The starting design was a 79-residue minibinder directed at a cyclase/dehydrase from Acidobacteriaceae. All structures and binding outcomes described here were predicted by computer, not measured.

Target sequence: MAPVHETILQDSILIRSPIDRVFALSTNVELVHQTLGFKPFPASGRVSFGSRVHWKGWLFGLPQSHHTLITAFDPPHFFQDSQEAGRFAHFHHDHHFTETPEGTLLRDEVHFALPFGALGALVAKHLLEPHVQRLLRARFQLLKHVAEDPNEAWRKYT

Starting binder sequence: MSEKIEILEKLIEKIAKKMDKAQDEIDKIRLEKLIKKDKDGDKFDDEEIKGFEIEYIQEYLKVYVDLFFELAEELKKLR

Co-folded model of the target and the binder:
């Protein structure tokens, strides 16, 4: 068992929308992929337990291929996507949804490590950690924008 | 040897900071275009969100990527 440097990132956002709507939007591939800048295969639909998505795109000027699997699914409160195949030594992303008087509190937690020892640690610390943190915030901003839209933009994703 | 390692680590950190800033700008542009397109009622489409600004940033980012990994390989040889 080779030692790896583990990265854990967290962020949260309050979305003034019912929990079932926020959960449905969060699982909609057509909506959420756009903050990643990657193309999903399949390109549409909502994920559920055991769903697989192949993500292809570019990051830091390099081509990327990442396969995810929904490894836990407890609507409307929780789901987890995990790397099935890709560049990480391991990766999983937990999505927590809590009802509040003002709407839904969404809290994400991302765990990952890269292979290749010290080189992997450099890439994780200086490139992936800040990037993944920004992706979490962008994902939250898009979800909030759509869920709270007075013109009910969320209807086409639910 | 320790001094060479410190110099390389600092250079790698400087290059990584430039790469991070470039990627951050791409991410900001992408999000701004996504939100604007949604307000206008257009379909979301990843190819339509790309623009000359993003392509320009991607081109110089490739140069920094090459340099980053060249320096990382040199650091690996010293450790």
């Amino acid at each position: 068992m080779a030692p790896v440097h583990e990265t854990i990132l967290q962020d949260s956002i309050l979305i003034r929308s019912p929990i079932d709507r926020v959960f449905a939007l969060s699982t909609n591939v057509e909506l959420v992929h756009q903050t990643l800048g990657f193309k999903p295969f399949p390109a549409s639909g909502r994920v559920s337990f055991g769903s697989r998505v192949h993500w292809k795109g570019w990051l830091f000027g390099l081509p990327q291929s990442h396969h995810t699997l929904i490894t836990a699914f407890d609507p409307p409160h929780f789901f987890q996507d995990s790397q099935e195949a890709g560049r990480f030594a391991h990766f999983h992303h937990d999505h927590h949804f809590t009802e509040t008087p003002e709407g839904t509190l969404l809290r994400d937690e991302v765990h990952f490590a890269l292979p290749f020892g010290a080189l992997g640690a450099l890439v994780a610390k200086h490139l992936l950690e800040p990037h993944v943190q920004r992706l979490l915030r962008a994902r939250f901003q898009l979800l909030k924008h759509v869920a709270e839209d007075p013109n009910e933009a969320w209807r086409k994703y639910t | 040897m320790s001094e060479k390692i410190e110099i390389l680590e600092k250079l790698i950190e400087k290059i990584a900071k430039k790469m991070d800033k470039a990627q951050d700008e791409i991410d900001k542009i992408r999000l701004e275009k996504l939100i604007k397109k949604d307000k206008d009622g257009d379909k979301f489409d990843d190819e339509e969100i790309k623009g000359f600004e993003i392509e320009y940033i991607q081109e110089y980012l490739k140069v920094y990527v090459d340099l980053f990994f060249e320096l990382a390989e040199e650091l690996k040889k010293l450790r």

The binder laid two helices against the target. On the first, Glu13 and Ala16 rested on target His126, Met19 met target Phe60 and Leu127, and Gln23 hydrogen-bonded to the backbone of Phe60. Binder Asp20 and Asp24 formed salt bridges with target Arg134, and the helix continued toward target Gln34 and His145. From the second helix, Leu61, Val65 and Phe68 covered a hydrophobic surface formed by target Phe60, Leu62, Val123 and Leu127. Each mutant was made from, and compared with, the best design so far, called the template. Edited positions always belong to the binder.

The first mutant changed aspartate 38 to isoleucine, late in the first helix, where the aspartate had grazed target His145, Val146 and Ala153. The edit was predicted to be affinity-neutral. Ile38 settled against His145 and Val146, as suits a nonpolar side chain, but this brought no net benefit and the template was unchanged.

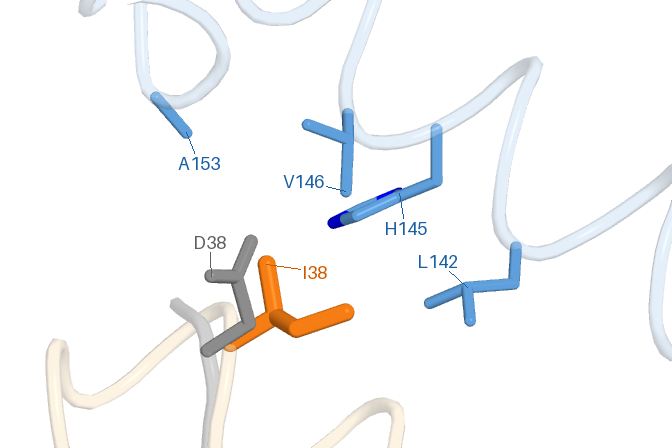
Aspartate 38 to isoleucine near target His145 and Val146, with the old side chain gray, the new one orange and target residues blue. These views use one predicted model apiece and draw its polar contacts as dashes; only those that persist from model to model count as bonds in the text.

Next came arginine 79 to methionine, at the binder's C-terminus, which had only brushed target Ala118. The calculation placed this mutant level with the template. Met79 found no lasting partner, suggesting that the chain end contributed little.

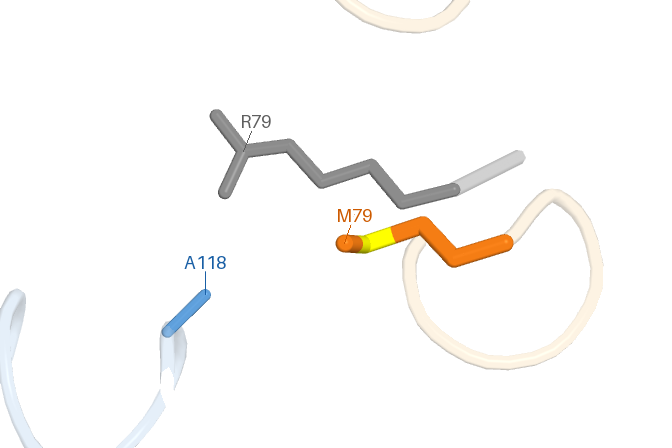
Arginine 79 to methionine beside target Ala118.

Changing aspartate 24 to glutamate lengthened a first-helix acid that had paired with target Arg134. The modelled complex seemed about as tightly bound as before. Glu24 still lay against the arginine but lost the salt bridge, so that charge pair was probably dispensable. The edit was not kept.

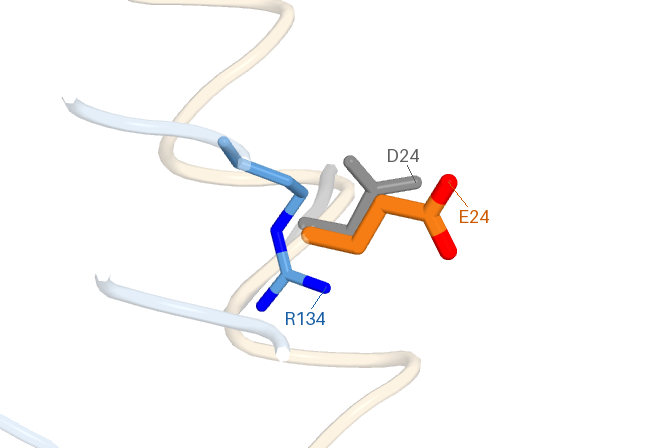
Aspartate 24 to glutamate beside target Arg134.

One mutant combined aspartate 46 to alanine and isoleucine 49 to phenylalanine, in the connecting loop, with lysine 62 to arginine in the second helix. Asp46 had skimmed target His33, Phe38 and Lys39, Ile49 had no steady contact, and Lys62 just reached target Gly61. The set was predicted to be neutral for affinity and was left behind. Neither new loop residue engaged the target, and Arg62 only grazed Trp58 and Gly61, as might be expected at the margin of an interface.

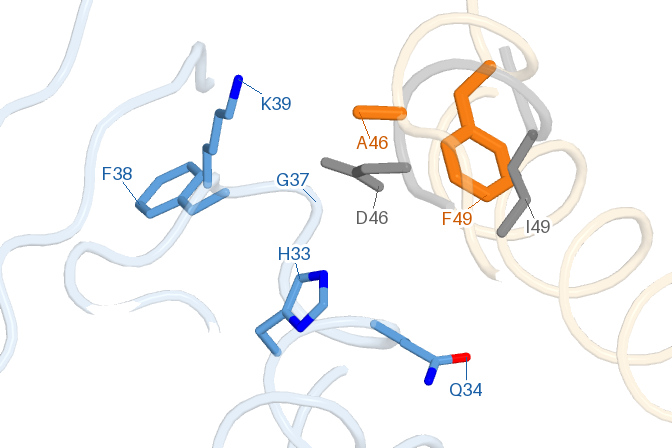
Aspartate 46 to alanine and isoleucine 49 to phenylalanine, with target His33, Phe38 and Lys39.

Methionine 19 to arginine was tried with two loop edits, glutamate 47 to aspartate and isoleucine 49 to valine. Met19 had lain against target Phe60 and Leu127, while Glu47 barely reached target Lys39 and Ile49 held no contact. Predicted binding fell below that of the template, and no reliable pose emerged. A charge forced between hydrophobic residues was a plausible cause, although the arginine was not tested alone.

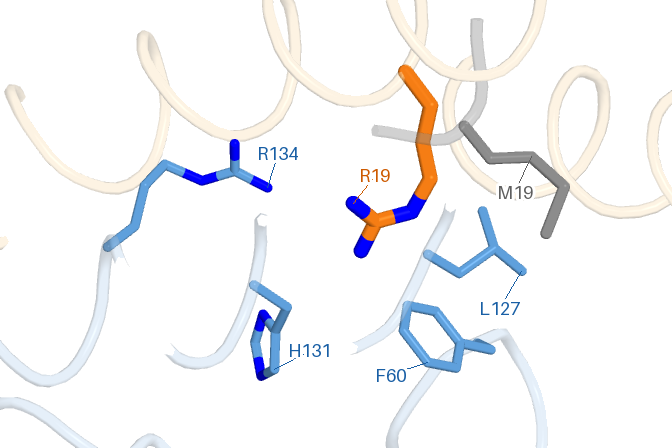
Methionine 19 to arginine, with target Phe60 and Leu127.

Another mutant carried alanine 16 to histidine, glutamine 23 to glutamate and phenylalanine 68 to methionine. Ala16 had touched target His126, and Phe68 target Val123 and Leu127. Gln23 had fitted among target Leu59, Phe60 and His131, making its backbone hydrogen bond. The complex seemed far more loosely bound in the prediction, and its arrangement was uncertain. Glutamate lacks the amide hydrogens that glutamine can donate to a backbone carbonyl, but crowding at position 16 or loss of the ring at 68 could also have mattered.

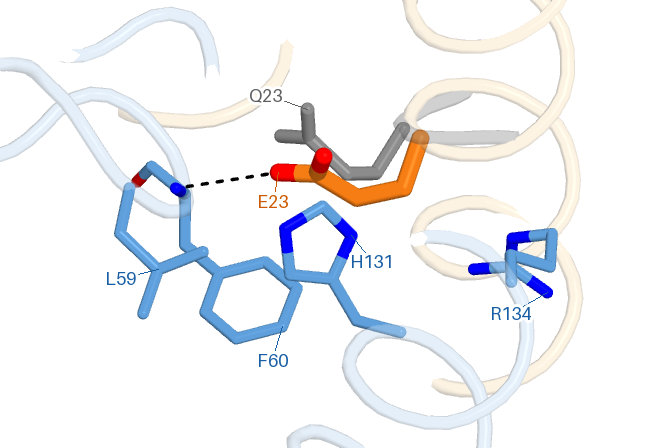
Glutamine 23 to glutamate, with target Leu59, Phe60 and His131.

The edit arginine 30 to lysine altered a first-helix residue that had rested on target Gly37. Its computed effect on affinity was neutral. Lys30 kept the positive charge and made only glancing contact with Gly37 and Trp58, implying that the arginine's closer fit was worth little. The template stood.

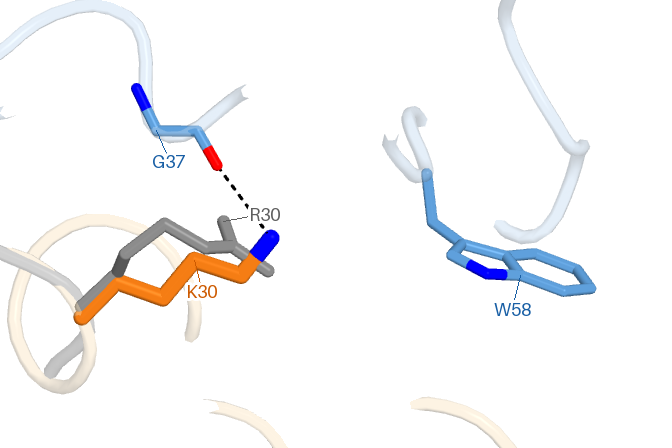
Arginine 30 to lysine near target Gly37 and Trp58, with the old binder laid onto the new pose.

Glutamine 23 to methionine was then joined with arginine 30 to phenylalanine and aspartate 38 to asparagine. The original residues had, respectively, bonded to the backbone of target Phe60, leaned on target Gly37 and brushed the region of target His145. The prediction put this mutant far below the template, with no dependable pose. Methionine cannot replace the glutamine's hydrogen bond. Both mutants lacking Gln23 had now fared badly, which pointed to that residue without isolating it.

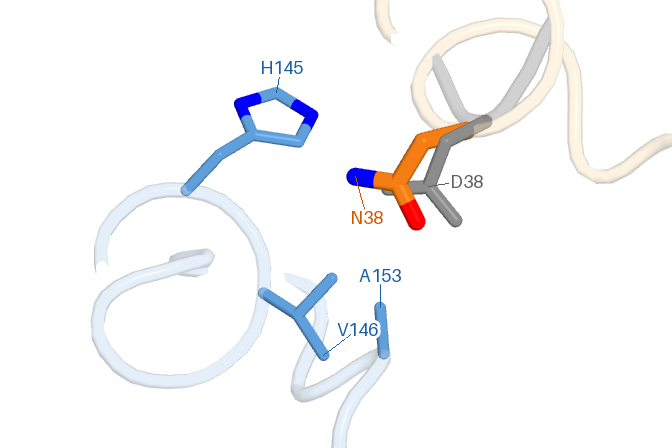
Aspartate 38 to asparagine near target His145, Val146 and Ala153, with the mutant laid onto the earlier design's pose.

A single edit, aspartate 20 to leucine, replaced a first-helix residue that had touched target Pro130 and held target Arg134 through a salt bridge and a backbone hydrogen bond. The modelled complex seemed far more tightly bound, and this mutant became the template. Leu20 nestled among target Phe60, Leu127, Pro130 and His131. Elsewhere, binder Ile12 came to rest on target His126 and binder Leu75 on target Leu122.

The likely explanation was that the aspartate, despite its charged partner, had sat at a largely hydrophobic site. Stripping water from a carboxylate is costly, and an exposed salt bridge often repays little. Leucine could instead bury nonpolar surface and extend the patch begun by binder Met19.

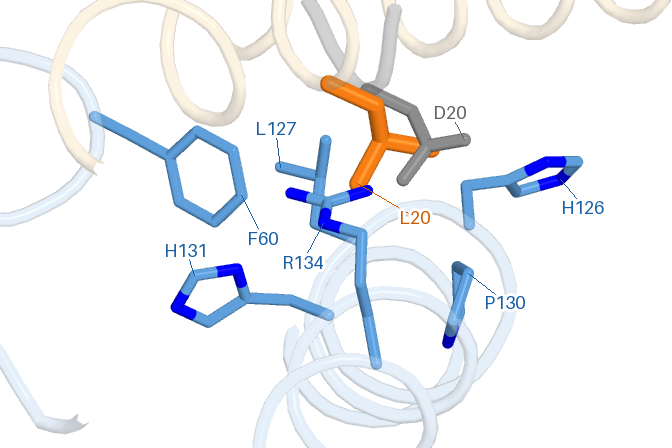
Aspartate 20 to leucine among target Phe60, Leu127, Pro130, His131 and Arg134.

In the new template, binder Asp38 formed a salt bridge with target Lys156, and the next edit was aspartate 38 to leucine. It was predicted to be strongly affinity-reducing. Leu38 only skimmed target Leu142, His145, Val146 and Tyr157, while binder Ile12 slipped from target His126 and binder Leu31 from target Gln34. The leucine had apparently found no snug site, but the local contacts did not fully explain so large a drop.

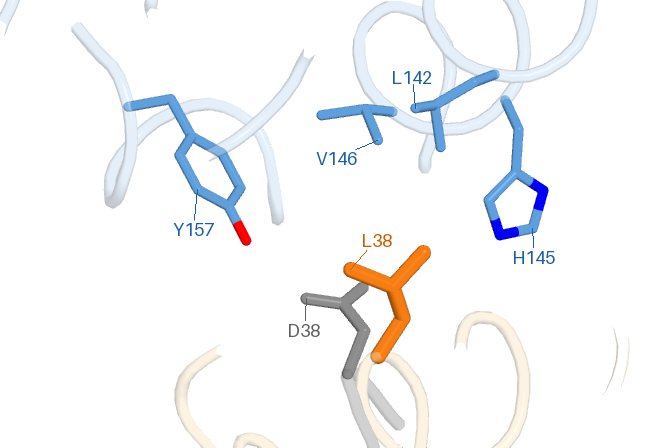
Aspartate 38 to leucine near target Leu142, His145, Val146 and Tyr157, with the old binder laid onto the new pose.

The second helix then received leucine 61 to tyrosine, valine 65 to methionine and glutamate 73 to isoleucine. Leu61 had contacted target Phe60, Val65 both Phe60 and Leu62, and Glu73 had grazed target Leu119. This mutant's computed binding lay far below the template's. Tyr61 reached Phe60 and Gly61, Met65 retained only Leu62, and Ile73 made no steady contact. Binder Phe69 also left target Leu119. Two enlarged neighbors may have shifted the helix, though no single edit could be blamed.

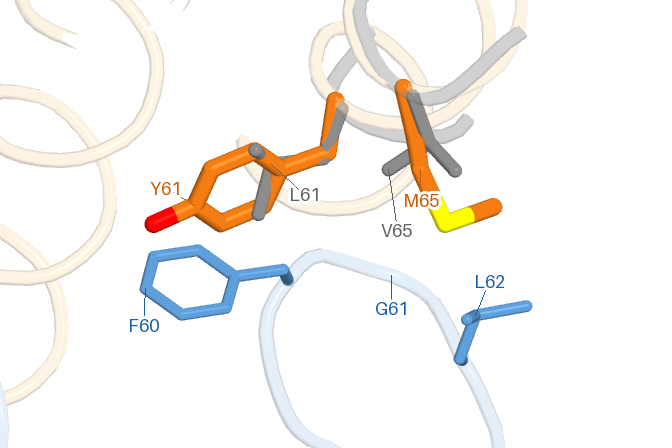
Leucine 61 to tyrosine and valine 65 to methionine, with target Phe60, Gly61 and Leu62.

Glutamate 13 to tyrosine, leucine 20 to methionine and glutamate 73 to tyrosine were made together. Glu13 had lain on target His126, Leu20 in its hydrophobic site, and Glu73 at the edge of target Leu119. The predicted complex seemed much looser. Met20 kept the leucine's partners, but Tyr13 scarcely met His126, Tyr73 engaged nothing, and binder Ile12 and Leu75 lost their contacts. The damage may therefore have come from the tyrosines, although an effect of the more flexible methionine was not excluded.

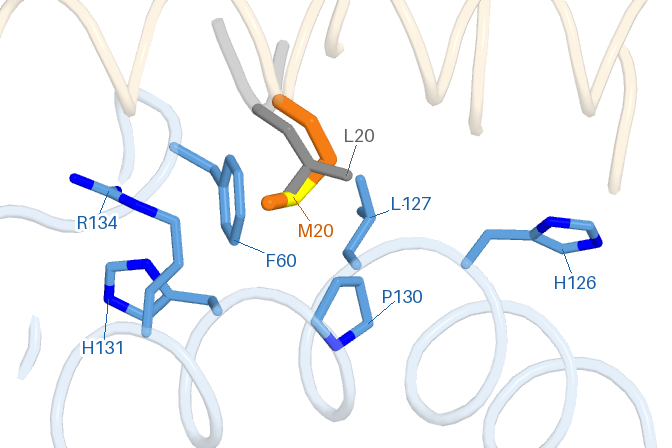
Leucine 20 to methionine among target Phe60, Leu127, Pro130 and His131.

The next mutant had methionine 19 to leucine, phenylalanine 69 to arginine and alanine 72 to tyrosine. Met19 had touched target Phe60 and Leu127; on the second helix, Phe69 had covered target Leu119 and Val123, and Ala72 had lightly met Leu119 and Leu122. A large loss of affinity was predicted. Leu19 preserved the methionine's contacts and Tyr72 spread over target Ala118, Leu119 and Leu122, but Arg69 had no steady partner and binder Ile12 and Leu75 came away. A charge facing this nonpolar surface, or a bulky ring wedging the helix outward, could have been responsible.

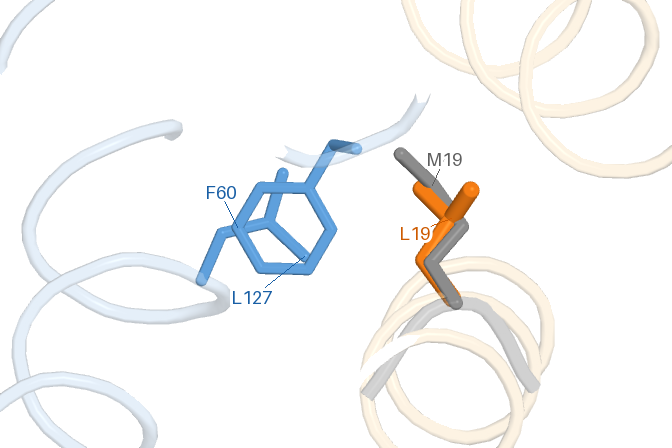
Methionine 19 to leucine beside target Phe60 and Leu127.

Isoleucine 35 to threonine changed a first-helix residue with no steady target contact in this template. The calculation ranked the two designs about level, and the edit was not retained. Thr35 likewise stayed clear of the target. The salt bridge between binder Asp38 and target Lys156 disappeared without evident cost, suggesting that it was not essential.

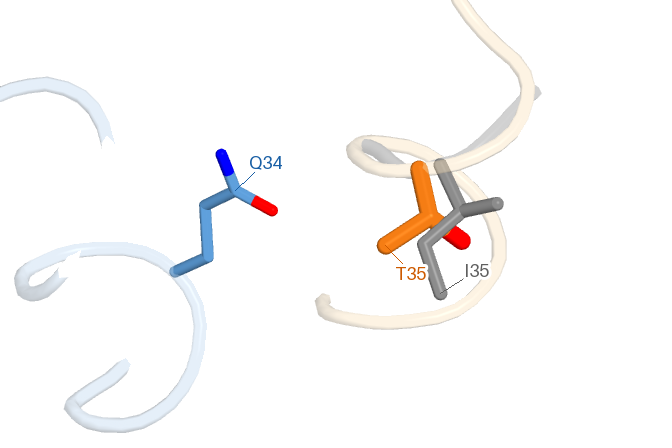
Isoleucine 35 to threonine, with target Gln34.

Alanine 16 to serine, leucine 20 to isoleucine and phenylalanine 69 to isoleucine formed another set. Ala16 had rested on target His126, Leu20 had reached from target Phe60 to His131, and Phe69 had lain on target Leu119 and Val123. The modelled complex seemed far less tightly bound. Ser16 kept its contact, but Ile20 missed His131 and Ile69 lost its hold on the target. Isoleucine branches closer to the backbone than leucine and may have fitted less well. All three replacements also tend to favor a helix less than the residues they displaced.

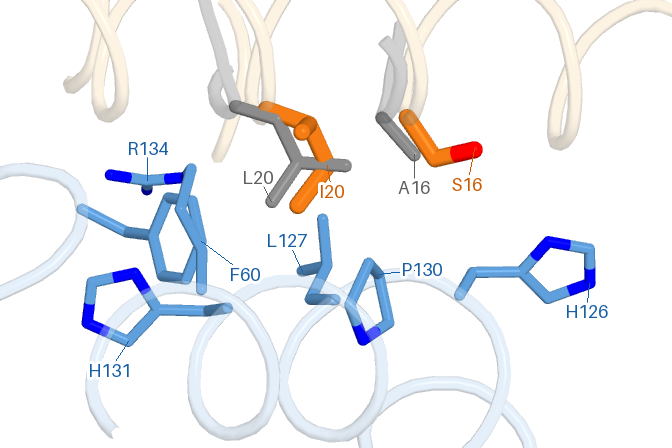
Leucine 20 to isoleucine and alanine 16 to serine, with target Phe60, His126, Leu127 and His131.

A further mutant contained isoleucine 12 to arginine, glutamate 13 to aspartate and glutamate 73 to arginine. Ile12 and Glu13 had both pressed on target His126, and Glu73 had brushed target Leu119. The combination was predicted to reduce affinity sharply. Arg12 and Asp13 barely reached the histidine, Arg73 had no partner, and binder Ala16 and Leu75 lost contact. The loss of close packing around His126 was a likely contributor.

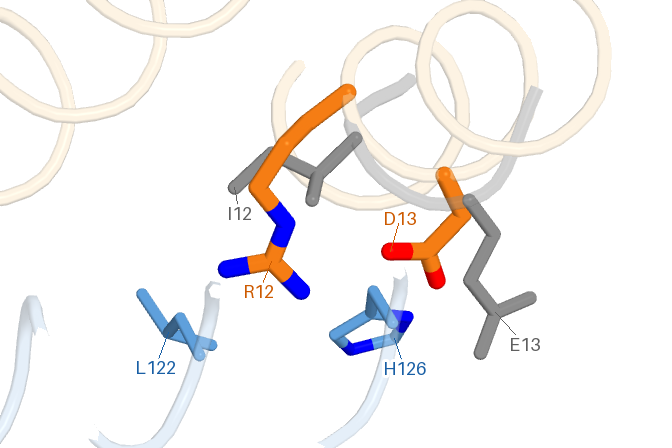
Isoleucine 12 to arginine and glutamate 13 to aspartate, with target Leu122 and His126.

Leucine 20 to alanine was combined with arginine 30 to threonine and glutamine 58 to tyrosine. Leu20 had occupied the site beside target Phe60 and Leu127, Arg30 had met target Gly37, and Gln58, on the second helix, had skimmed target Trp58 and Gly61. Predicted binding fell far short of the template's, and the binder could not be placed with confidence. Alanine was probably too small to fill the leucine's space, although the other edits may have shared the blame.

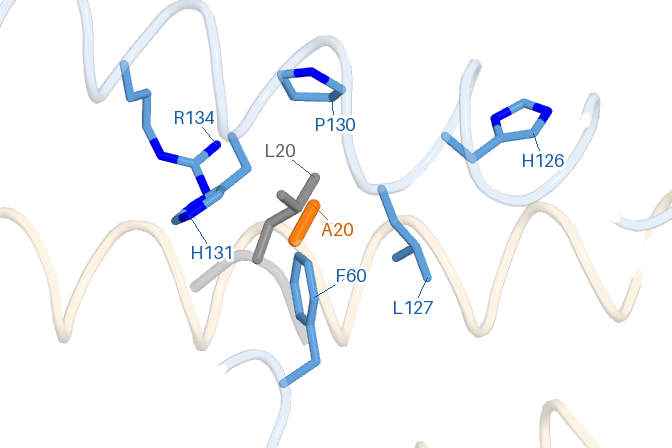
Leucine 20 to alanine, with target Phe60, Leu127, Pro130 and His131.

Leucine 34 to phenylalanine, in the first helix, was tried with valine 65 to methionine and phenylalanine 69 to leucine in the second. Leu34 had touched target Gln34, Val65 target Phe60 and Leu62, and Phe69 target Leu119 and Val123. The complex seemed more tightly bound in the prediction, and all three edits passed into the template.

Phe34 spanned target Leu31, Gln34 and Leu142, Met65 kept both of the valine's partners, and Leu69 made only light contact. The binder's own Leu31 moved onto target Leu142, its Asp38 hydrogen-bonded to target Tyr157, and its Lys76 reached target Ala118. The larger ring at 34 plausibly filled a second hydrophobic site, but the credit belonged to the set. The result also showed that neither adding Met65 nor losing Phe69 was necessarily harmful.

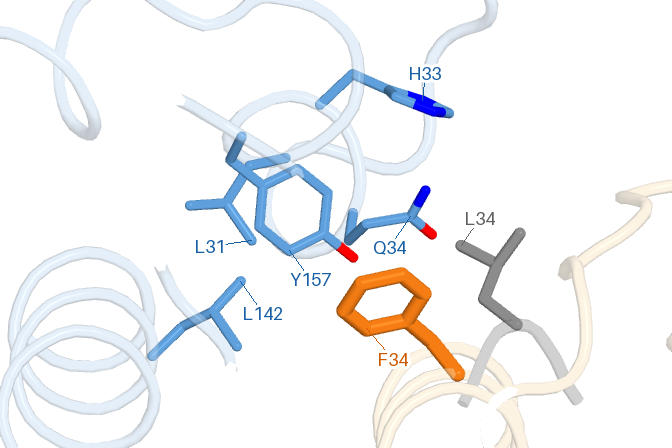
Leucine 34 to phenylalanine among target Leu31, Gln34 and Leu142.

Aspartate 38 to leucine was tried again on this template, where the aspartate made a salt bridge and a backbone hydrogen bond with target Lys156 and a hydrogen bond with Tyr157. This time the edit was predicted to be affinity-neutral, and it was not adopted. Leu38 gave up those bonds and rested on target Ala153. The same edit had thus behaved very differently in two backgrounds. Perhaps the added packing nearby made position 38 less important, but the contacts did not settle the question.

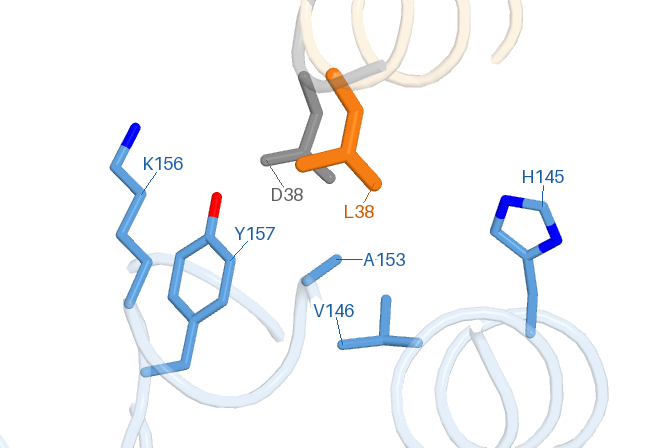
Aspartate 38 to leucine near target Ala153, Lys156 and Tyr157.

The best design overall carried aspartate 20 to leucine, leucine 34 to phenylalanine, valine 65 to methionine and phenylalanine 69 to leucine. It was predicted to bind far better than the starting design, with a confidently modelled interface.

Final binder sequence: MSEKIEILEKLIEKIAKKMLKAQDEIDKIRLEKFIKKDKDGDKFDDEEIKGFEIEYIQEYLKVYMDLFLELAEELKKLR

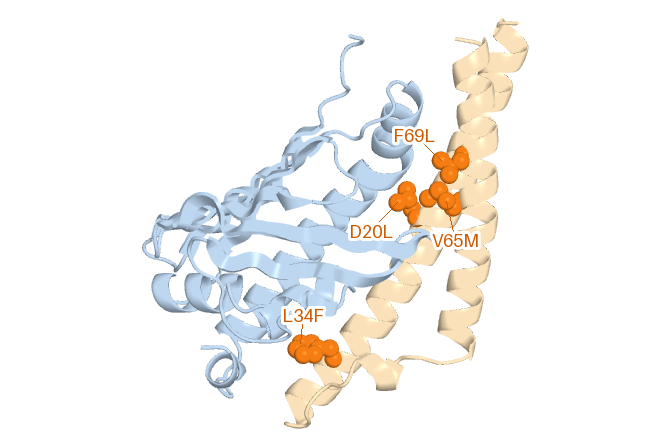
The whole final complex, with the target pale blue, the binder pale orange and the side chains that differ from the start as orange spheres.

For this target, the predictions favored above all a well-fitted hydrophobic center around its Phe60, Leu127, Pro130 and His131. Leucine at binder position 20 had the clearest support, outperforming an aspartate paired with target Arg134. Around it, the favored designs kept nonpolar residues at 19, 61, 65 and 68, a glutamine at 23 to bond to the target backbone, and Ile12 and a small Ala16 against target His126. Phenylalanine at 34, facing target Leu31 and Leu142, was favored in company with Met65 and Leu69.

The predictions disfavored mutants that put arginine at 12, 19 or 69, replaced Gln23, shrank or reshaped Leu20, or added tyrosines along the interface, although each of these warnings came from combined edits. Changes at 24, 35, 79 and the loop positions 46 and 49 offered no gain. Aspartate remained the safer choice at 38, where a hydrophobic replacement was at best neutral and its effect depended on the rest of the binder.